# Side-chain preferences of a minibinder against a minor tail protein

A tyrosine stood out on the helical face of the target, a minor tail protein, where several side chains of a 74-residue minibinder met its ring. All structures and changes in binding described here were computed from modelled interfaces, not measured.

Target sequence: MAEPTNPVEIESRIRDVVSYIAKGSAVVRNARDEYLAAKRKYQLALATKRQECSGSRSDREDMALIANAELWEQMDTSEVTMKYAQDKKDDLEKELSGLQTSARLIMQEYNVSGR

Starting binder: DSEKKELLEKAKEEGEKYIDAVKNSDDILEIIDAFFDFIEALVKLAASGMYKATKKILNETEGAVEEVLKEDDD

Structure prediction before any mutation:
């Protein structure tokens, strides 16, 4: 990413990054909500199936896992999507921190030079 | 069914836009914006229950982005 070189560019870049962090936070929140919903659905389906099954505890657990493989896949997919979104948002927040550091240094130089 | 079709096509469209942004944009913020639009479309697709389609589109889009980034490496 090209580094801003004057106060107007720095302010504009920071405003843009803050805007995208806000958008990213909403997107990650939605992805987290979907993951948690899928997780709850899976956990309830497992518990329900265990209570319906007969046999040893180990046998009942195995039957419940097999019966709910598709719900597990749904939960897994939602989790991967959420983590991917979160990782990219974290990358953006690191970029903001870098921009804020650069902005401080550029503003100090700009003020000294009389720009 | 019709809603699921729209969600599927939207997710594919947003994936292509994200790939295109990675290929053609010099501004990482534009790429990140396209990325979040893509994720939003995937979340809606997954919420509709189309988890296999969601997984496929995610994997194909990530693969295409990775290919583009390899072409730019030293």
């Amino acid at each position: 990413m090209a580094e801003p070189t004057n106060p107007v560019e720095i302010e504009s870049r920071i405003r843009d990054v803050v805007s995208y962090i806000a958008k990213g936070s909403a997107v990650v929140r939605n992805a987290r909500d979907e993951y948690l919903a899928a997780k709850r659905k899976y956990q309830l389906a497992l518990a329900t199936k265990r209570q319906e099954c007969s046999g040893s505890r180990s046998d009942r657990e195995d039957m419940a896992l097999i019966a709910n493989a598709e719900l597990w896949e749904q939960m897994d997919t939602s989790e991967v999507t959420m983590k991917y979104a979160q990782d990219k948002k974290d990358d953006l927040e690191k970029e903001l921190s870098g921009l804020q550091t650069s902005a401080r240094l550029i503003m100090q130089e700009y003020n000294v030079s009389g720009r | 069914d019709s809603e699921k079709k729209e969600l599927l096509e939207k997710a594919k469209e947003e994936g292509e836009k994200y790939i295109d942004a990675v290929k053609n944009s010099d501004d990482i913020l534009e790429i990140i914006d396209a990325f979040f639009d893509f994720i939003e479309a995937l979340v809606k697709l997954a919420a509709s229950g189309m988890y296999k389609a969601t997984k496929k589109i995610l994997n194909e889009t990530e693969g295409a982005v990775e290919e583009v980034l390899k072409e730019d490496d030293d």

That tyrosine, target Tyr84, touched binder Phe35 and Ile39 on helix 2, and Leu58 and Glu62 on helix 3. Each candidate was made by substitution in the running best binder and compared with it.

## Helix 2 and its flanking loops

Gly49Met replaced a loop glycine that grazed target Gln74. Computed binding was essentially unchanged. The methionine rested against Gln74, probably too peripheral a contact to matter, and the starting design remained the running best.

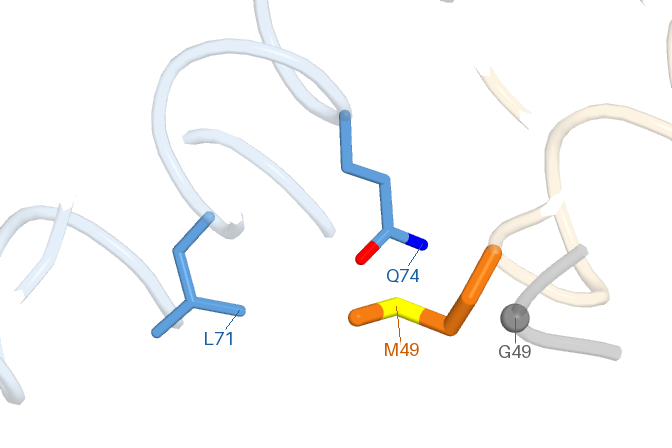
Gly49Met beside target Leu71 and Gln74, with the old side chain gray, the new one orange and target residues blue. Throughout, dashed lines are the polar contacts of just the one model drawn; some don't hold up in repeat predictions, and the text doesn't count them.

Phe36Trp + Ala47Asp altered a ring touching target Gly24, Val27 and Lys89, and an alanine touching target Glu34. The candidate came out level in the prediction and was set aside. The tryptophan reached more of the target and hydrogen-bonded to its Tyr20 backbone, but the aspartate put a like charge beside Glu34. The effects may have cancelled.

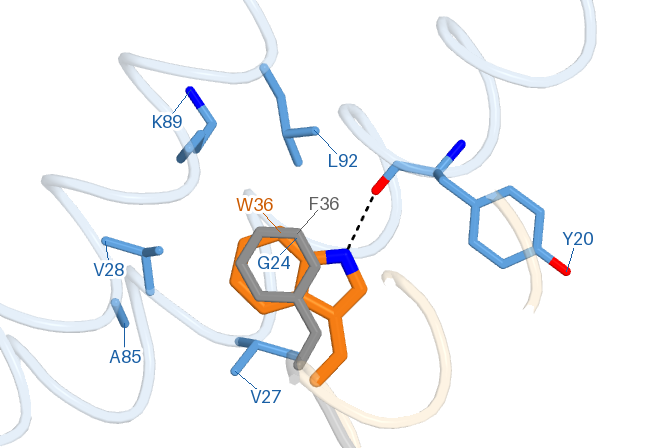
Phe36Trp among target residues including Tyr20, Gly24, Val27 and Lys89.

In Asp33Ala + Phe35Tyr, the original aspartate touched target Tyr20 and formed a salt bridge with target Lys23, while the phenylalanine lay against target Tyr84, Ala85 and Lys88. The pair was predicted to bind far worse and was rejected. No reliable bound arrangement emerged, so losing the charge pair and crowding in a hydroxyl were only possible causes.

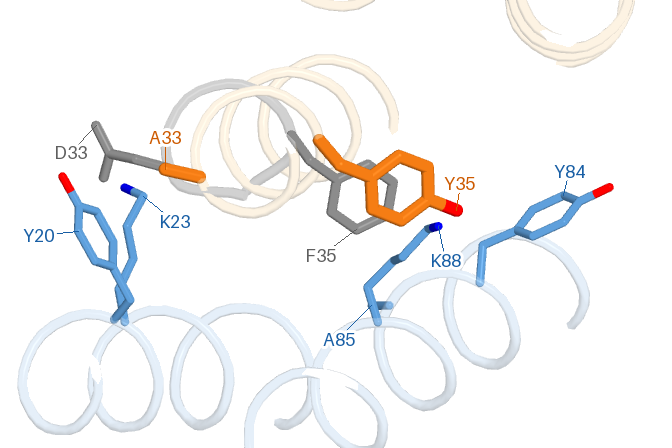
Asp33Ala + Phe35Tyr with target Tyr20, Lys23, Tyr84, Ala85 and Lys88.

Ile32Lys put a charge in place of an isoleucine that contacted target Leu92. Computed binding went down, and the substitution was dropped. The binder's placement was again uncertain, although a lysine would plausibly suit this hydrophobic contact poorly.

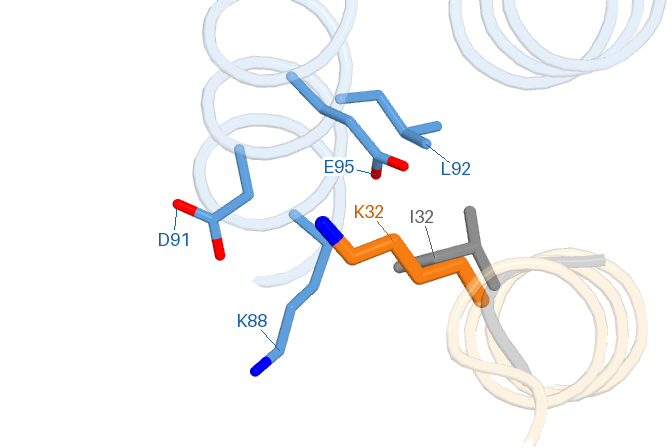
Ile32Lys near target Lys88, Leu92 and Glu95.

Ile39Val + Lys55Asn shortened a side chain touching target Val27, Thr81, Tyr84 and Ala85, and replaced the salt-bridge partner of target Glu73. Predicted affinity held steady, and neither was kept. The valine retained only Val27 and Tyr84, while the asparagine hydrogen-bonded to target Thr77. New contacts, including binder Phe38 against Tyr84, may have offset the losses.

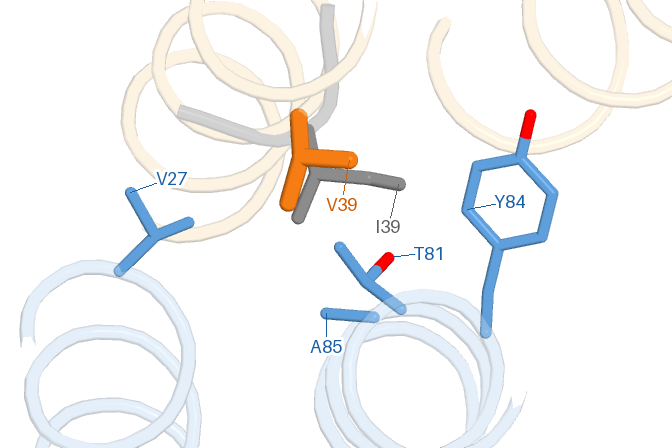
Ile39Val with target Val27, Thr81, Tyr84 and Ala85.

Leu29Met changed a leucine lying across target Arg13, Asp16, Val17 and Tyr20. The prediction scarcely moved, so the leucine stayed. Methionine preserved the Val17 and Tyr20 contacts, suggesting that a flexible hydrophobic chain served about as well.

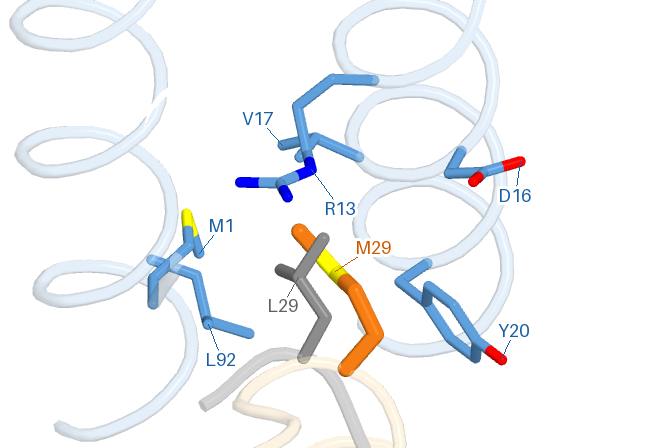
Leu29Met with target Arg13, Asp16, Val17 and Tyr20.

## Helix 3 and the ends of the interface

Leu58Ile + Thr61Ala modified a leucine touching target Tyr84 and a threonine with no persistent target contact. Computed binding went up sharply, and this became the running best. The isoleucine reached target Thr81 as well as Tyr84, and the alanine grazed the tyrosine. Binder Phe38 and Leu42 also met that ring, and binder Glu40 met target Val27. The helices probably settled more closely around Tyr84, although neither substitution could be credited alone.

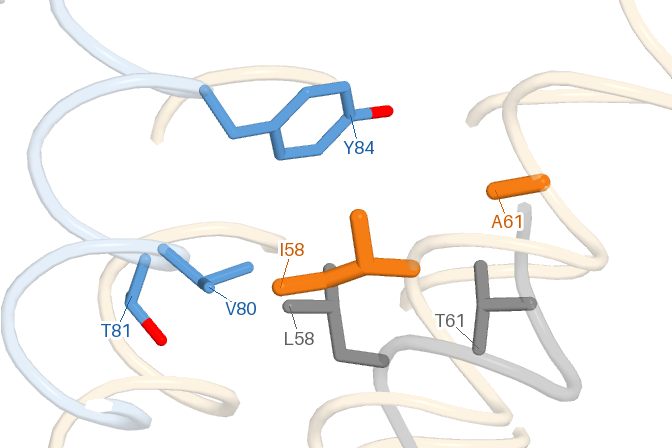
Leu58Ile + Thr61Ala with target Val80, Thr81 and Tyr84.

Ile28Val + Leu29Phe replaced an isoleucine that brushed target Arg13 and Glu95, and the leucine against target Asp16, Val17 and Tyr20. The candidate came out far behind in the prediction and was discarded. The valine made no lasting contact, and the phenylalanine touched Arg13, Val17 and Tyr20. Farther away, binder Ile58 lost target Thr81, and binder Tyr51 lost a hydrogen bond to target Glu70. The rigid ring may have shifted the binder, but its effect was not isolated.

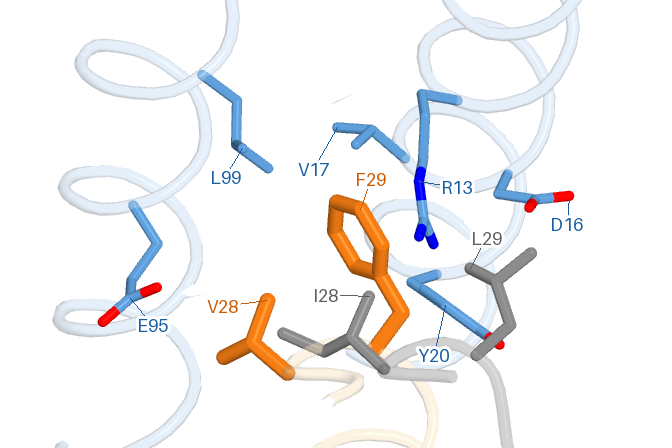
Ile28Val + Leu29Phe near target Arg13, Val17, Tyr20 and Glu95.

Ala47Lys + Tyr51Phe changed an alanine that by now lacked a steady contact, and a tyrosine that hydrogen-bonded to target Glu70 and also touched target Glu73, Gln74 and Thr77. The pair was predicted to bind better and was carried forward. The lysine formed a salt bridge with target Glu34, the phenylalanine kept the ring contacts without the hydrogen bond, and the binder backbone at Ala46 hydrogen-bonded to Gln74. Charge complementarity was a plausible contributor, though the substitutions were not separated.

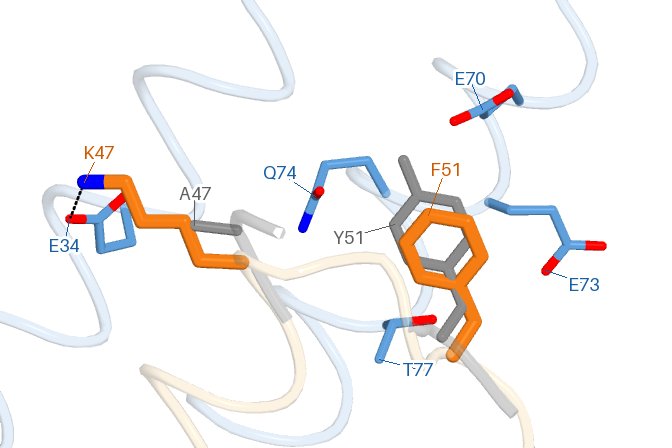
Ala47Lys + Tyr51Phe with target Glu34, Glu70, Glu73, Gln74 and Thr77.

In Ile28Lys + Asp37Asn, the isoleucine had touched target Glu95 and the aspartate had paired with target Lys23. Computed binding stayed level, leaving the running best in place. The new lysine formed a salt bridge with Glu95, while the asparagine made only a hydrogen bond to Lys23, so one charge pair may simply have replaced another.

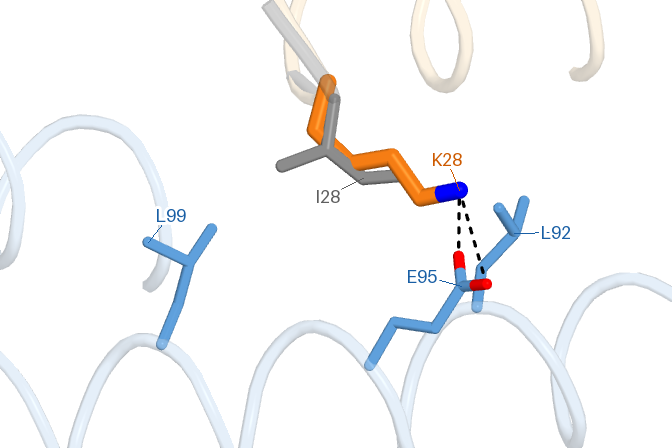
Ile28Lys near target Leu92, Glu95 and Leu99.

Ala46Gly removed the methyl group from a residue whose backbone hydrogen-bonded to target Gln74. It was expected to enhance affinity and joined the running best. The hydrogen bond persisted and no new contact explained the gain, although glycine may have eased a tight approach.

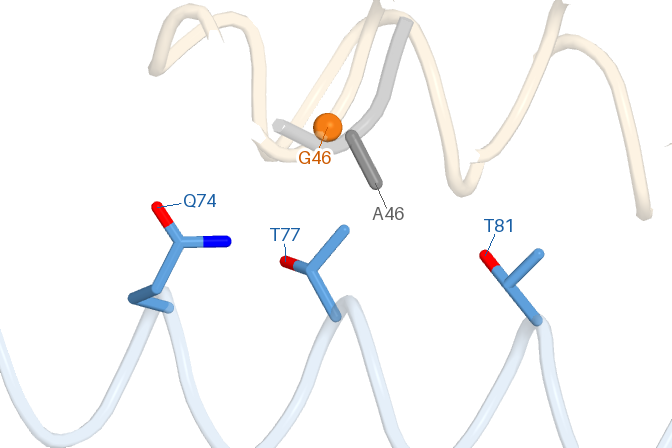
Ala46Gly with target Gln74, Thr77 and Thr81.

## The middle of helix 2

Glu40Leu replaced a glutamate resting against target Val27. The candidate was predicted to bind worse and was not kept. Leucine touched the same valine, so the contacts did not account for the decline, and the added hydrophobicity brought no evident benefit.

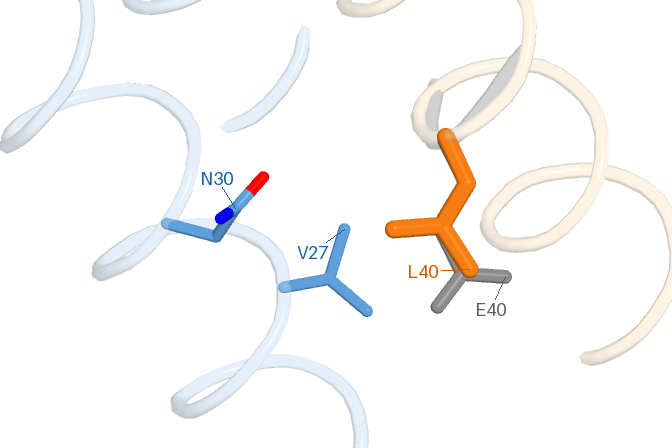
Glu40Leu with target Val27 and Asn30.

Phe38Arg exchanged a ring lying against target Tyr84 for a charged chain. Computed binding went down steeply, and the phenylalanine was retained. The arginine touched and hydrogen-bonded to Tyr84, while binder Glu62 gained a hydrogen bond to that tyrosine and a salt bridge with target Lys88. These polar contacts apparently could not replace a nonpolar ring.

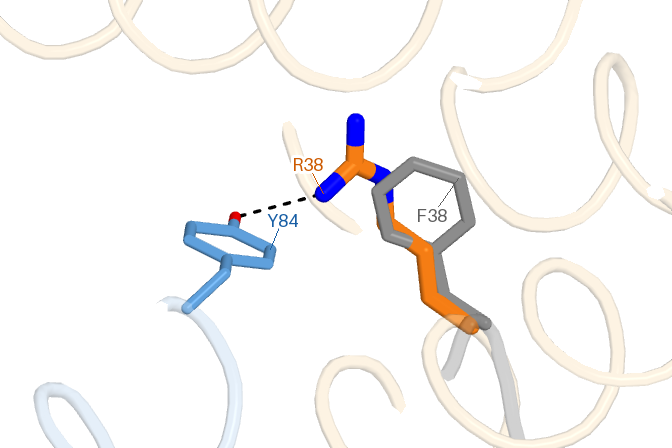
Phe38Arg beside target Tyr84.

Ile31Val + Asp37Asn involved two residues without stable target contacts in the running best. Predicted affinity was little changed, and the pair was left out. Neither replacement engaged the target, which probably explained the tolerance.

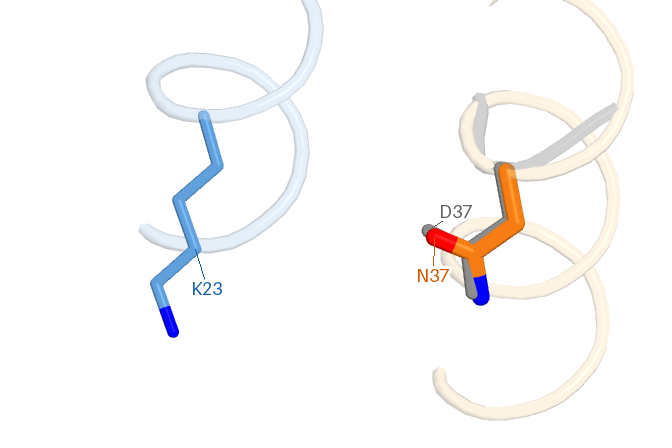
Asp37Asn near target Lys23.

Asp37Asn + Val43Ile combined the same change to the unengaged aspartate with enlargement of a valine touching target Ala31. The candidate drew level in the prediction and was not adopted. The asparagine made no steady contact, and the isoleucine added target Asn30, apparently to little effect.

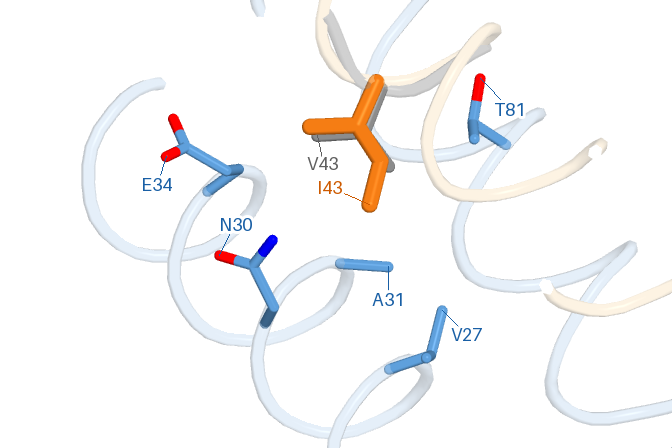
Val43Ile among target Val27, Asn30, Ala31 and Glu34.

Phe38Tyr + Glu40Lys altered the residues against target Tyr84 and Val27, respectively. The pair was expected to reduce affinity and was rejected. Both contacts survived and the new hydroxyl hydrogen-bonded to Tyr84, but binder Ile58 lost target Thr81. Either substitution could have been responsible, since another replacement at each position had also lowered computed binding.

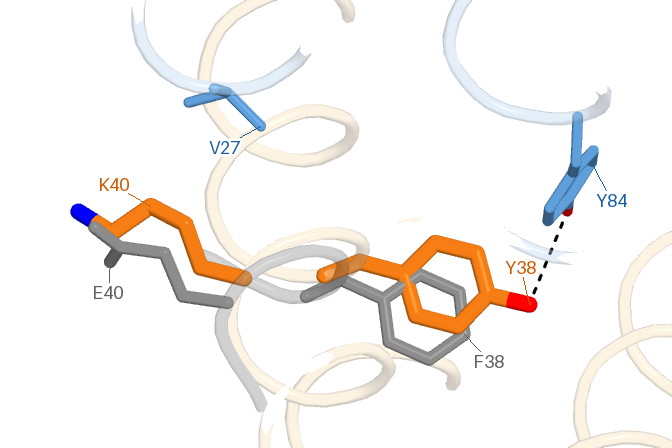
Phe38Tyr + Glu40Lys with target Val27 and Tyr84.

## The resulting interface

The best design overall carried Ala46Gly + Ala47Lys + Tyr51Phe + Leu58Ile + Thr61Ala. It was predicted to bind far better than the starting binder, with a confidently modelled interface.

Final binder: DSEKKELLEKAKEEGEKYIDAVKNSDDILEIIDAFFDFIEALVKLGKSGMFKATKKIINEAEGAVEEVLKEDDD

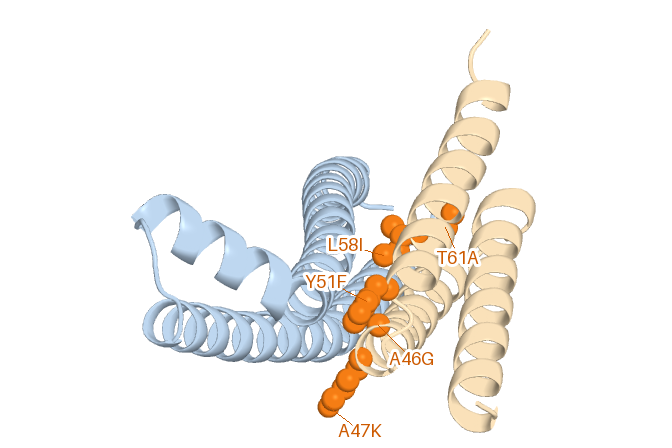
The final complex, with the target pale blue, the binder pale orange and side chains that differ from the start as orange spheres.

The predictions favored a largely nonpolar surround for target Tyr84, formed by binder Phe35, Phe38, Ile39, Leu42 and Ile58, with a small alanine nearby at binder position 61. Hydrophobic binder residues Leu29, Ile32 and Phe36 covered the stretch containing target Val17, Tyr20, Val27 and Leu92. At the other end, the favored binder had glycine at 46 and phenylalanine at 51, both against target Gln74. Complementary charges completed the interface, pairing binder Asp33 with target Lys23, binder Lys47 with target Glu34, and binder Lys55 with target Glu73 and Asp76.

The predictions argued against lysine at binder position 32, arginine at 38 and leucine in place of Glu40. Asp33Ala + Phe35Tyr, Ile28Val + Leu29Phe and Phe38Tyr + Glu40Lys were disfavored as pairs. Overall, they favored close nonpolar packing around target Tyr84 over extra hydrogen bonds to it.